User: The target is the bacterial NADH-quinone oxidoreductase subunit NuoE.

Target sequence: MKDTIDAILKKHIPKEKENLIPVLQSVQKKEGYISPESVNRISDYFRISRSSIYGIATFYSQFRFNPPGRHSIKICLGTACHVQGGDFILKALQAEIGISPGETTDDMRFDLDRVACLGCCALAPVVMVDNKIHSRMSVIKLKELLNKYE

Starting minibinder: SLEMQLARAIEFYMINFEVYEGLIRQYEAEGGTDPRLKRAIDEYATRLRSMRAEIDRLIRLINN

All structures and binding effects discussed here are predicted by computation, not measured in a laboratory.

What do the binder mutations R8K, F12L and L37K do in the first round?

Advisor: They give a large predicted loss, so the starting design remains the baseline. There, the binder's Arg8 forms a salt bridge with target Glu103, Phe12 rests against target Gln94, Gly98 and Ile99, and Leu37 meets target Ile140. The variant has no reliable bound structure. A shorter reach at 8, a smaller surface at 12 or a charge beside Ile140 could each contribute.

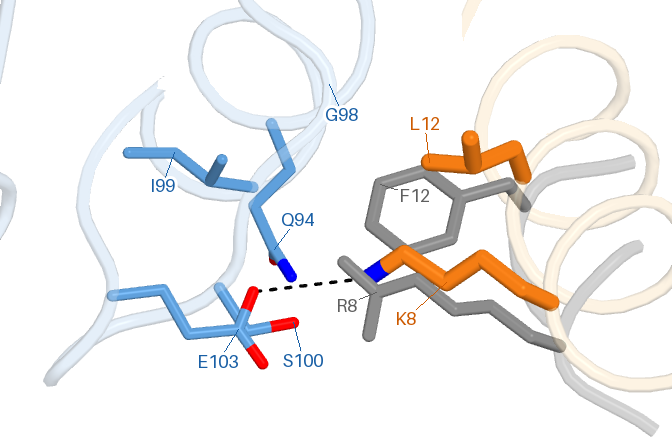
F12L and R8K near target Gln94, Gly98, Ile99 and Glu103, with old side chains gray, new ones orange and target residues blue. Only one of the repeated predictions is pictured each time, with dashes for its possible hydrogen bonds; some don't hold up in repeat predictions, and the text doesn't count them.

User: What about S50A and R52Q?

Advisor: Predicted affinity rises, and both enter the baseline. These positions on the binder's second helix make no consistent target contact before or after, so the interface doesn't explain the gain. Alanine favors helices more than serine does, which might steady the fold.

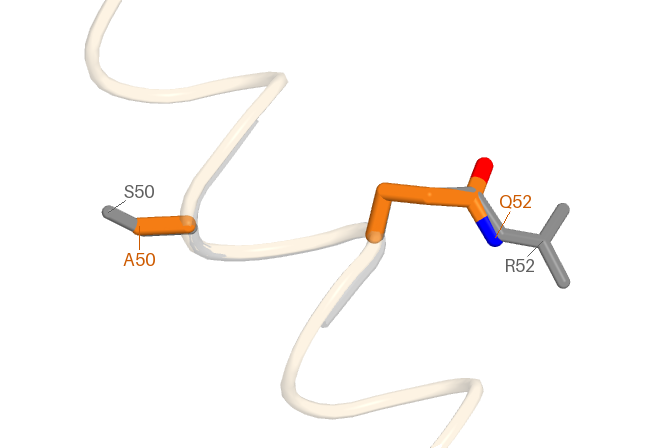
S50A and R52Q, with no target residue near enough to draw.

User: Next come F12M, Q26E and Q52R.

Advisor: This is a poorer predicted binder, and the baseline stands. Met12 keeps the contact with target Gly98 but loses Gln94 and Ile99, suggesting that a flexible chain covers this patch less well than a flat ring. Binder positions 26 and 52 stay off the interface, though undoing R52Q may also matter.

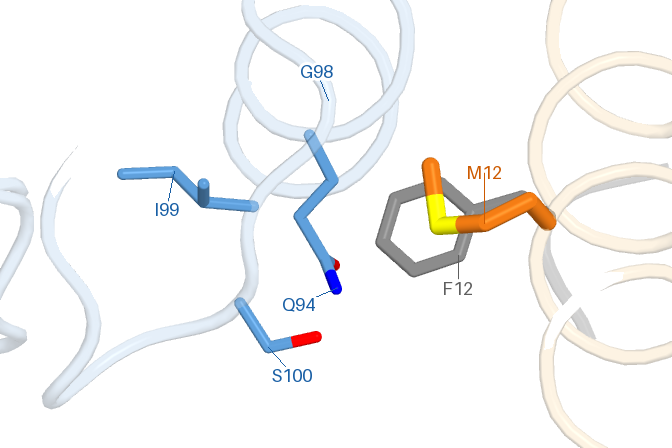
F12M beside target Gln94, Gly98, Ile99 and Ser100.

User: How do F12Y and R36S fare?

Advisor: The pair is expected to reduce affinity and is dropped. Tyr12 preserves the ring's packing and adds hydrogen bonds to target Ser100 and the backbone of Ile99 and Ser100. Meanwhile, Ser36 only grazes target Ile140, which Arg36 lay against. That lost packing may outweigh the new bonds, or the bonds may not repay the cost of taking a hydroxyl out of water.

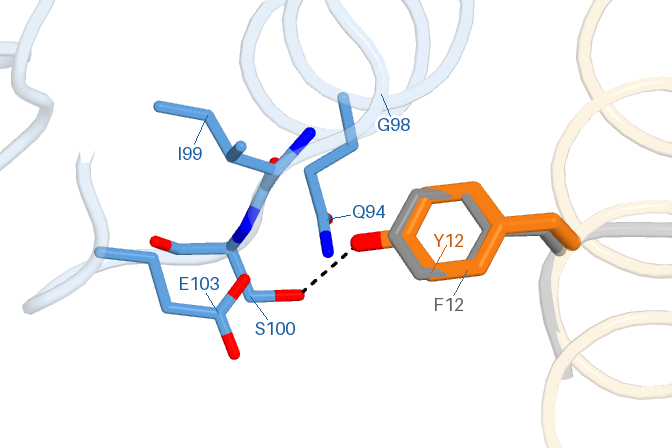
F12Y among target Gln94, Gly98, Ile99, Ser100 and Glu103.

User: And F12Y with Y44L?

Advisor: Predicted affinity falls sharply, so neither is kept. The binder's Tyr44 normally lies against target Ala95 and hydrogen-bonds to Glu96, a bond leucine cannot make. No dependable complex emerges. Since Tyr12 was accommodated in the previous round, Y44L is the likelier cause, although it isn't tested alone.

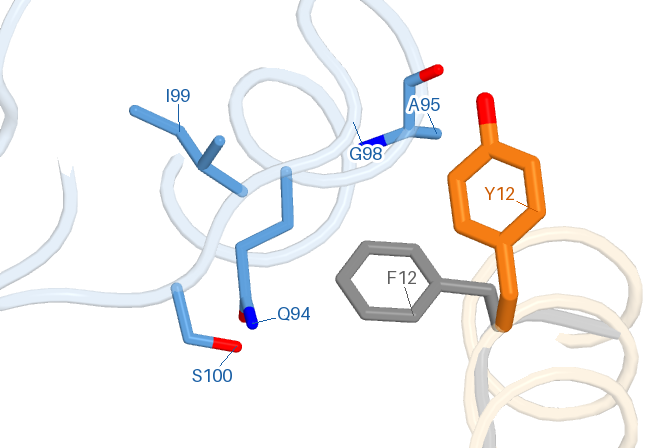
F12Y laid onto the earlier design's pose, near target Gln94, Ala95, Gly98 and Ile99.

User: What happens with I15K and R47E?

Advisor: They are expected to hurt badly and are discarded. In the baseline, Ile15 nestles against target Lys91, Gln94 and Ala95, while Arg47 forms a salt bridge with target Glu96 and a hydrogen bond to the Ala95 backbone. The variant's placement is uncertain, but in the old arrangement both mutations would bring like charges together: Lys15 with target Lys91, and Glu47 with target Glu96.

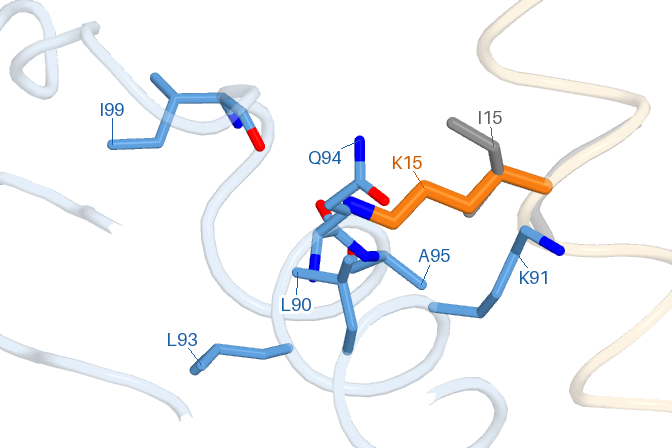
I15K superimposed on the earlier pose, near target Lys91, Gln94 and Ala95.

User: What do E18R and R47Y give?

Advisor: A large predicted loss, leaving the baseline unchanged. The binder's Glu18 packs and forms a salt bridge with target Lys91, though it also sits near the negative Asp87. Arginine might suit Asp87, but would face Lys91 with a like charge. Tyr47, being neutral, cannot form the salt bridge to target Glu96. These are inferences, as the variant finds no clear binding position.

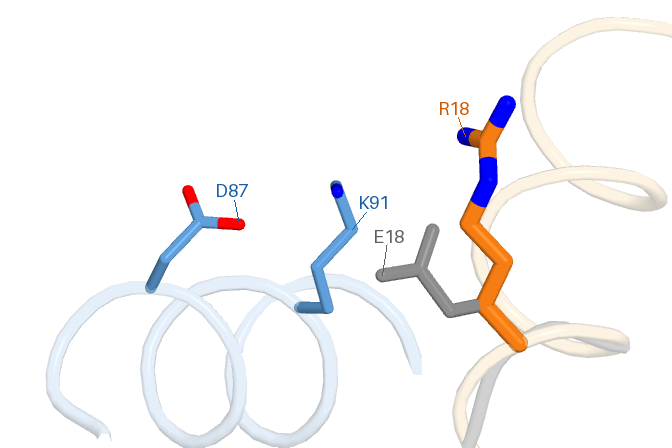
E18R laid onto the earlier pose, beside target Asp87 and Lys91.

User: The next round has V19R, L37V and Y44W.

Advisor: That makes a much poorer predicted binder, which is set aside. The binder's Val19 fits against target Lys91 and Ala92, where arginine would add bulk and positive charge. Val37 has less reach toward target Ile140, and Trp44 lacks tyrosine's hydroxyl for bonding to target Glu96. Without a trustworthy complex, their effects can't be separated.

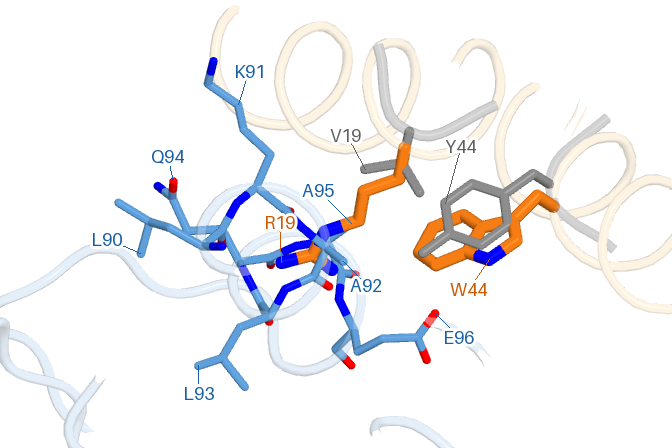
V19R and Y44W superimposed on the earlier pose, near target Lys91, Ala92, Ala95 and Glu96.

User: How about F17K and A40L?

Advisor: They are expected to enhance affinity, and both join the baseline. The binder's Ala40 only brushed target Ile140, whereas Leu40 packs against Val139 and Lys143, plausibly filling space that alanine left empty. The binder's Val19 also picks up target Phe88, although its Glu43 now lies near the like-charged target Glu96. Position 17 makes no lasting target contact either way, but lysine may suit an exposed site better, so the credit could be shared.

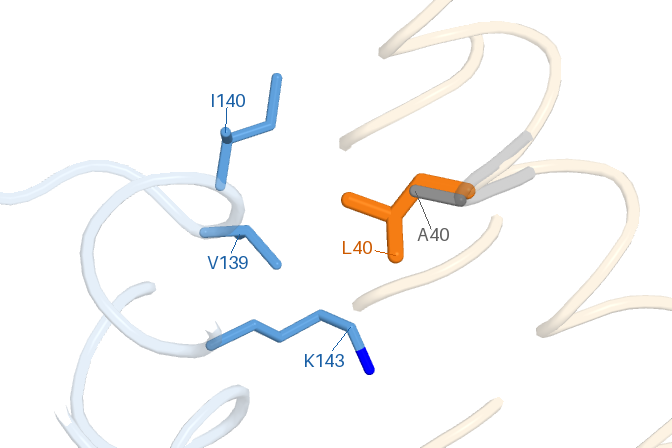
A40L beside target Val139, Ile140 and Lys143.

User: What is the effect of N16K, E30N and R36E?

Advisor: Predicted affinity falls, and none is retained. Lys16 keeps Asn16's packing against target Ala95 and adds a hydrogen bond to its backbone, but the binder's Arg47 loses its own bond there. Glu36 still touches target Ile140 while bringing a negative charge near Glu144. That repulsion may contribute, even though the binder's Glu43 is no longer close to target Glu96. Binder position 30 stays off the interface.

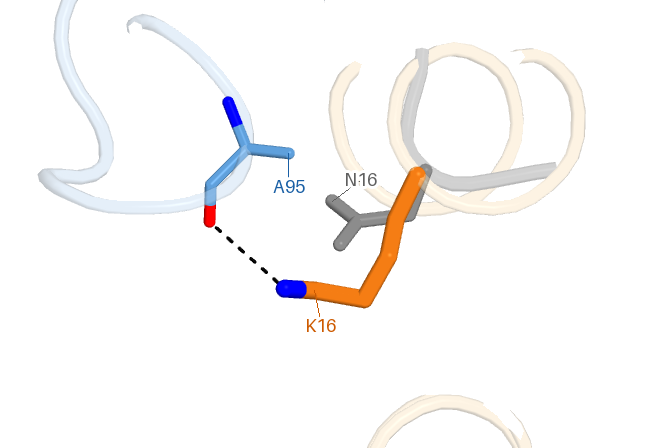
N16K next to target Ala95.

User: And E18R together with L40N?

Advisor: The predicted loss is large, so the baseline holds. No convincing bound structure is found. Arg18 again gives up the salt bridge to target Lys91, and the smaller, polar Asn40 is probably a poor substitute for leucine against target Val139 and the hydrocarbon part of Lys143.

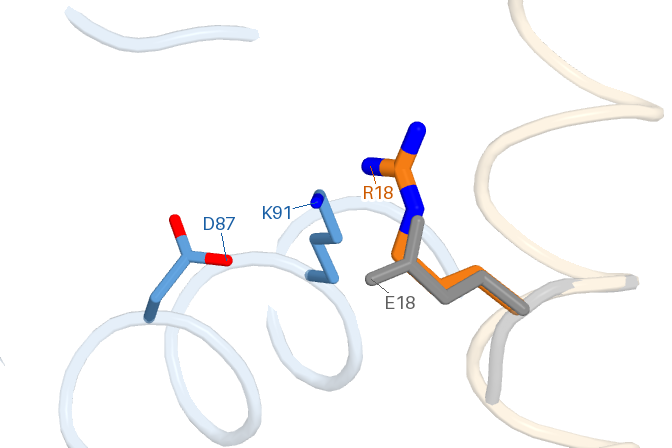
E18R placed on the earlier pose, with target Asp87 and Lys91.

User: What follows from L23V and L37D?

Advisor: They are expected to hurt and are not carried forward. The binder's Leu23 packed against target Val139, but the shorter valine only skims Val139 and Phe88. Likewise, Asp37 makes just a glancing contact with target Ile140, which Leu37 covered. This greasy patch seems to favor side chains with more nonpolar reach.

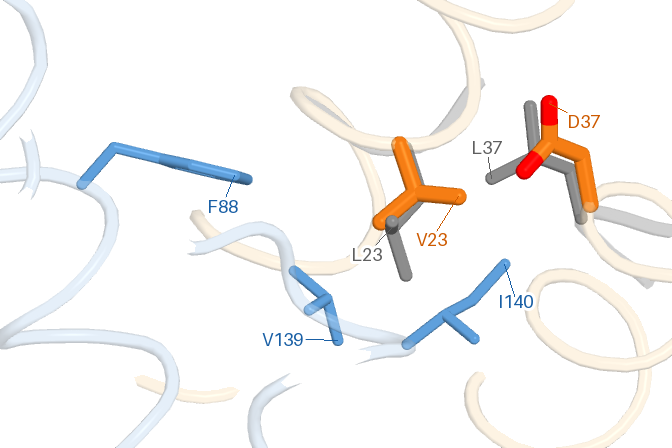
L23V and L37D near target Phe88, Val139 and Ile140.

User: What about I15V, L37F and R47W?

Advisor: Predicted affinity drops steeply, and the baseline stays. Val15 offers less surface to target Lys91, Gln94 and Ala95, Phe37 brings a ring toward target Ile140, and Trp47 removes the charge that paired with target Glu96. The complex is too uncertain to judge each mutation, though replacing Arg47 is a feature shared with earlier large predicted losses.

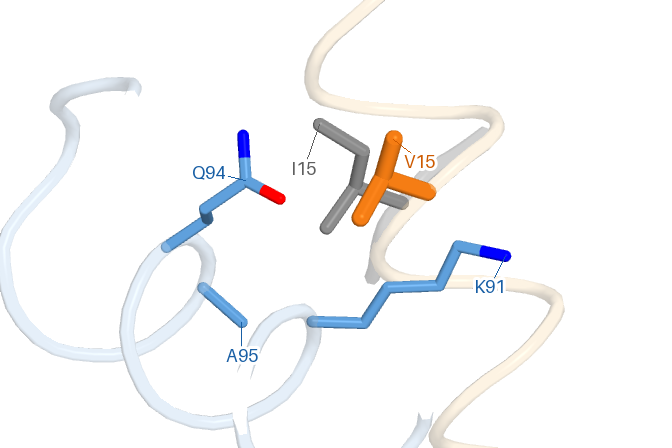
I15V laid onto the earlier pose, beside target Lys91, Gln94 and Ala95.

User: How does the design respond to E11Y, F12M and I15R?

Advisor: It becomes a far poorer predicted binder, so these are dropped. The binder's Glu11 had only a faint contact with target Ser100, whereas Tyr11 hydrogen-bonds to Gln94. Leu40 also gains target Ile140, and Glu18 is no longer near target Asp87. However, Met12 again retains only target Gly98, and Arg15 keeps Gln94 while losing Lys91 and Ala95. The lost packing along the binder's first helix probably outweighs the additions.

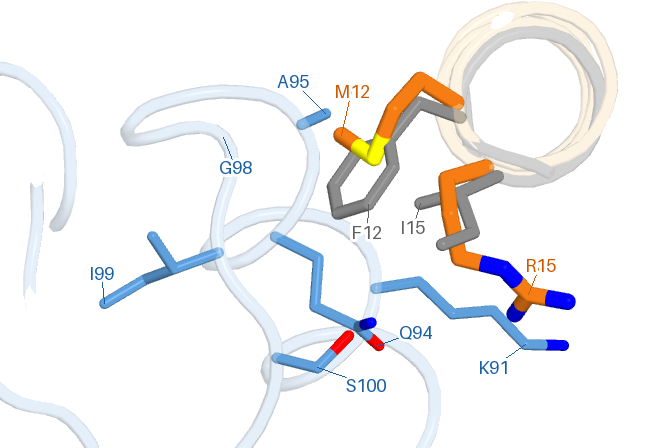
F12M and I15R near target Lys91, Gln94, Ala95, Gly98 and Ile99.

User: Next are R8Y, E43D and R47L.

Advisor: These are expected to reduce affinity greatly and are left behind. In the baseline, Arg8 bonds to the target's Gly98 backbone and pairs with Glu103, Glu43 pairs with target Lys143, and Arg47 with target Glu96. Tyrosine and leucine remove charges, and the shorter aspartate may not reach its partner. With no settled binding position, the share of each is unknown.

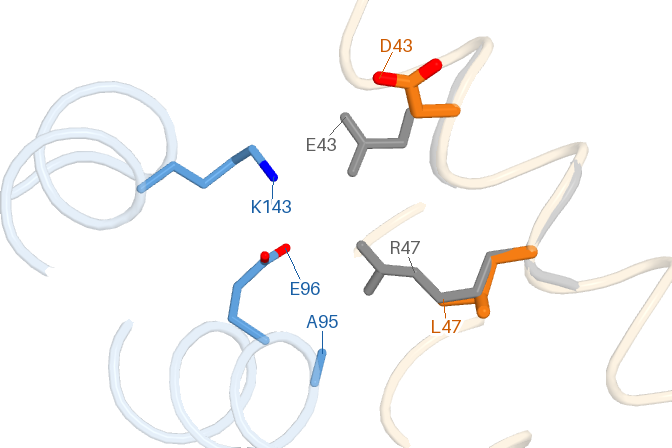
R47L and E43D superimposed on the earlier pose, with target Ala95, Glu96 and Lys143.

User: What do E11N, E18R and R47T do?

Advisor: They produce a heavy predicted loss, and none is adopted. The variant cannot be placed reliably on the target. Binder position 11 contributes little contact, so suspicion falls on Arg18 and Thr47, which forfeit the salt bridges to target Lys91 and Glu96.

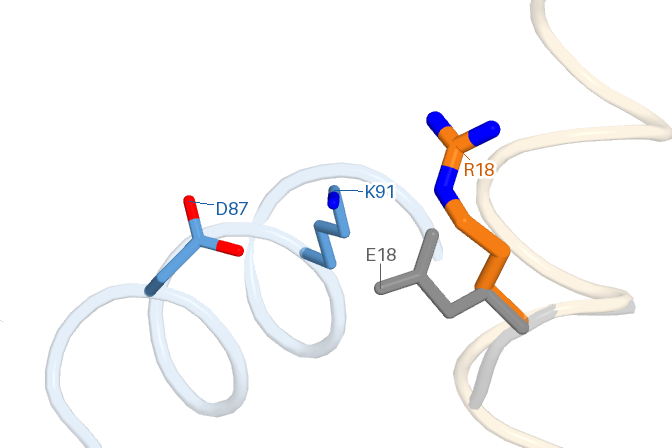
E18R overlaid on the earlier pose, near target Asp87 and Lys91.

User: And R36K with L40W?

Advisor: Predicted affinity falls a long way, and the baseline is unchanged. Lys36 packs against target Ile140, as arginine did. Trp40 keeps target Lys143 but trades Val139 for Ile140. Its large ring may fit poorly where leucine sat, though these modest contact changes don't fully explain so large a drop.

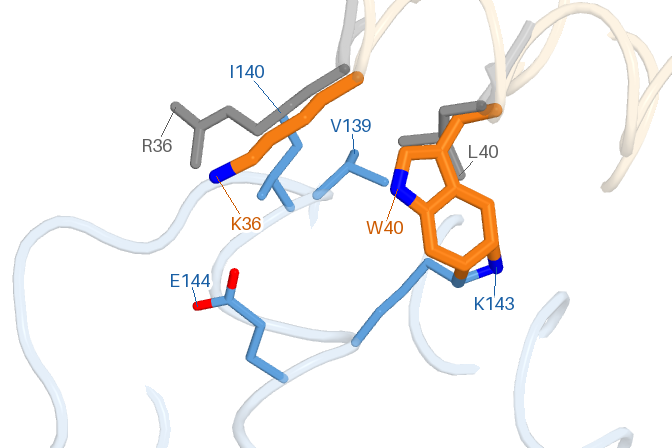
L40W and R36K beside target Val139, Ile140, Lys143 and Glu144.

User: What comes of E11R, L37Y and I59T?

Advisor: A predicted gain, and all three enter the baseline. Tyr37 lies against target Ile140, as leucine did, and the binder's Leu40 now reaches Ile140 while keeping Val139 and Lys143. Arg11, like the glutamate before it, only brushes target Ser100, and binder position 59 stays off the interface. Fuller coverage of Ile140 is a plausible reason, but no mutation can be credited alone.

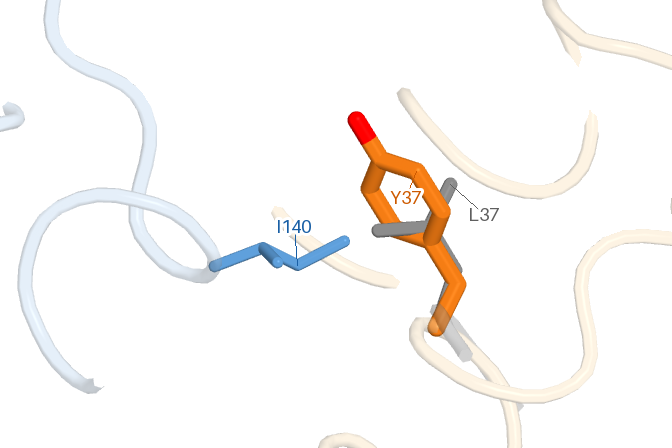
L37Y next to target Ile140.

User: Which design is best overall, and what does this target want?

Advisor: The best is that last baseline, a far better predicted binder than the start, with a confidently modelled interface. It carries E11R, F17K, L37Y, A40L, S50A, R52Q and I59T.

Final sequence: SLEMQLARAIRFYMINKEVYEGLIRQYEAEGGTDPRYKRLIDEYATRLRAMQAEIDRLTRLINN

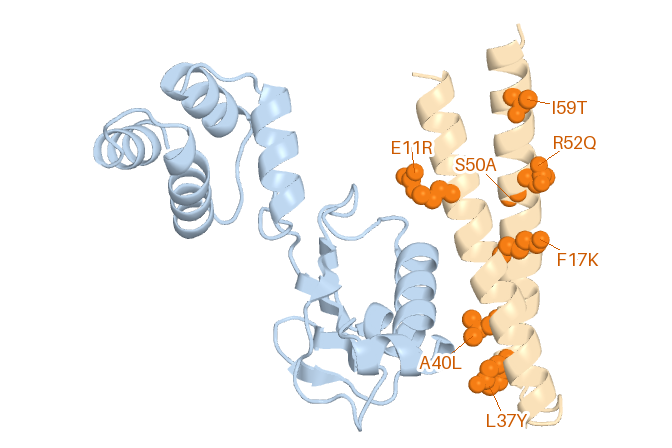
The whole final complex, with the target pale blue, the binder pale orange and side chains that differ from the start as orange spheres.

Every round combines mutations, so preferences at single positions remain inferences. On the binder's first helix, the predictions favor nonpolar packing: Phe12 over target Gln94, Gly98 and Ile99, Ile15 and Val19 around target Lys91, and Leu23 against target Val139. On the second helix, they favor covering target Val139 and Ile140, with a medium-sized hydrophobic residue, leucine, at 40, tyrosine at 37 and Arg36 alongside. Tyr44 supplies both a ring for target Ala95 and a hydrogen bond to Glu96.

Around this packing, the predictions favor complementary charges: binder Arg8 with target Glu103, Glu18 with target Lys91, Glu43 with target Lys143, and Arg47 with target Glu96. Every variant that replaces the binder's Glu18 or Arg47 is a large predicted loss.

They argue against breaking those salt bridges, putting positive charges at binder positions 15 or 19, shortening the side chains at 23, 36 or 37, and using asparagine or tryptophan at 40. Extra hydrogen bonds are not expected to help when packing or charge pairing is sacrificed elsewhere.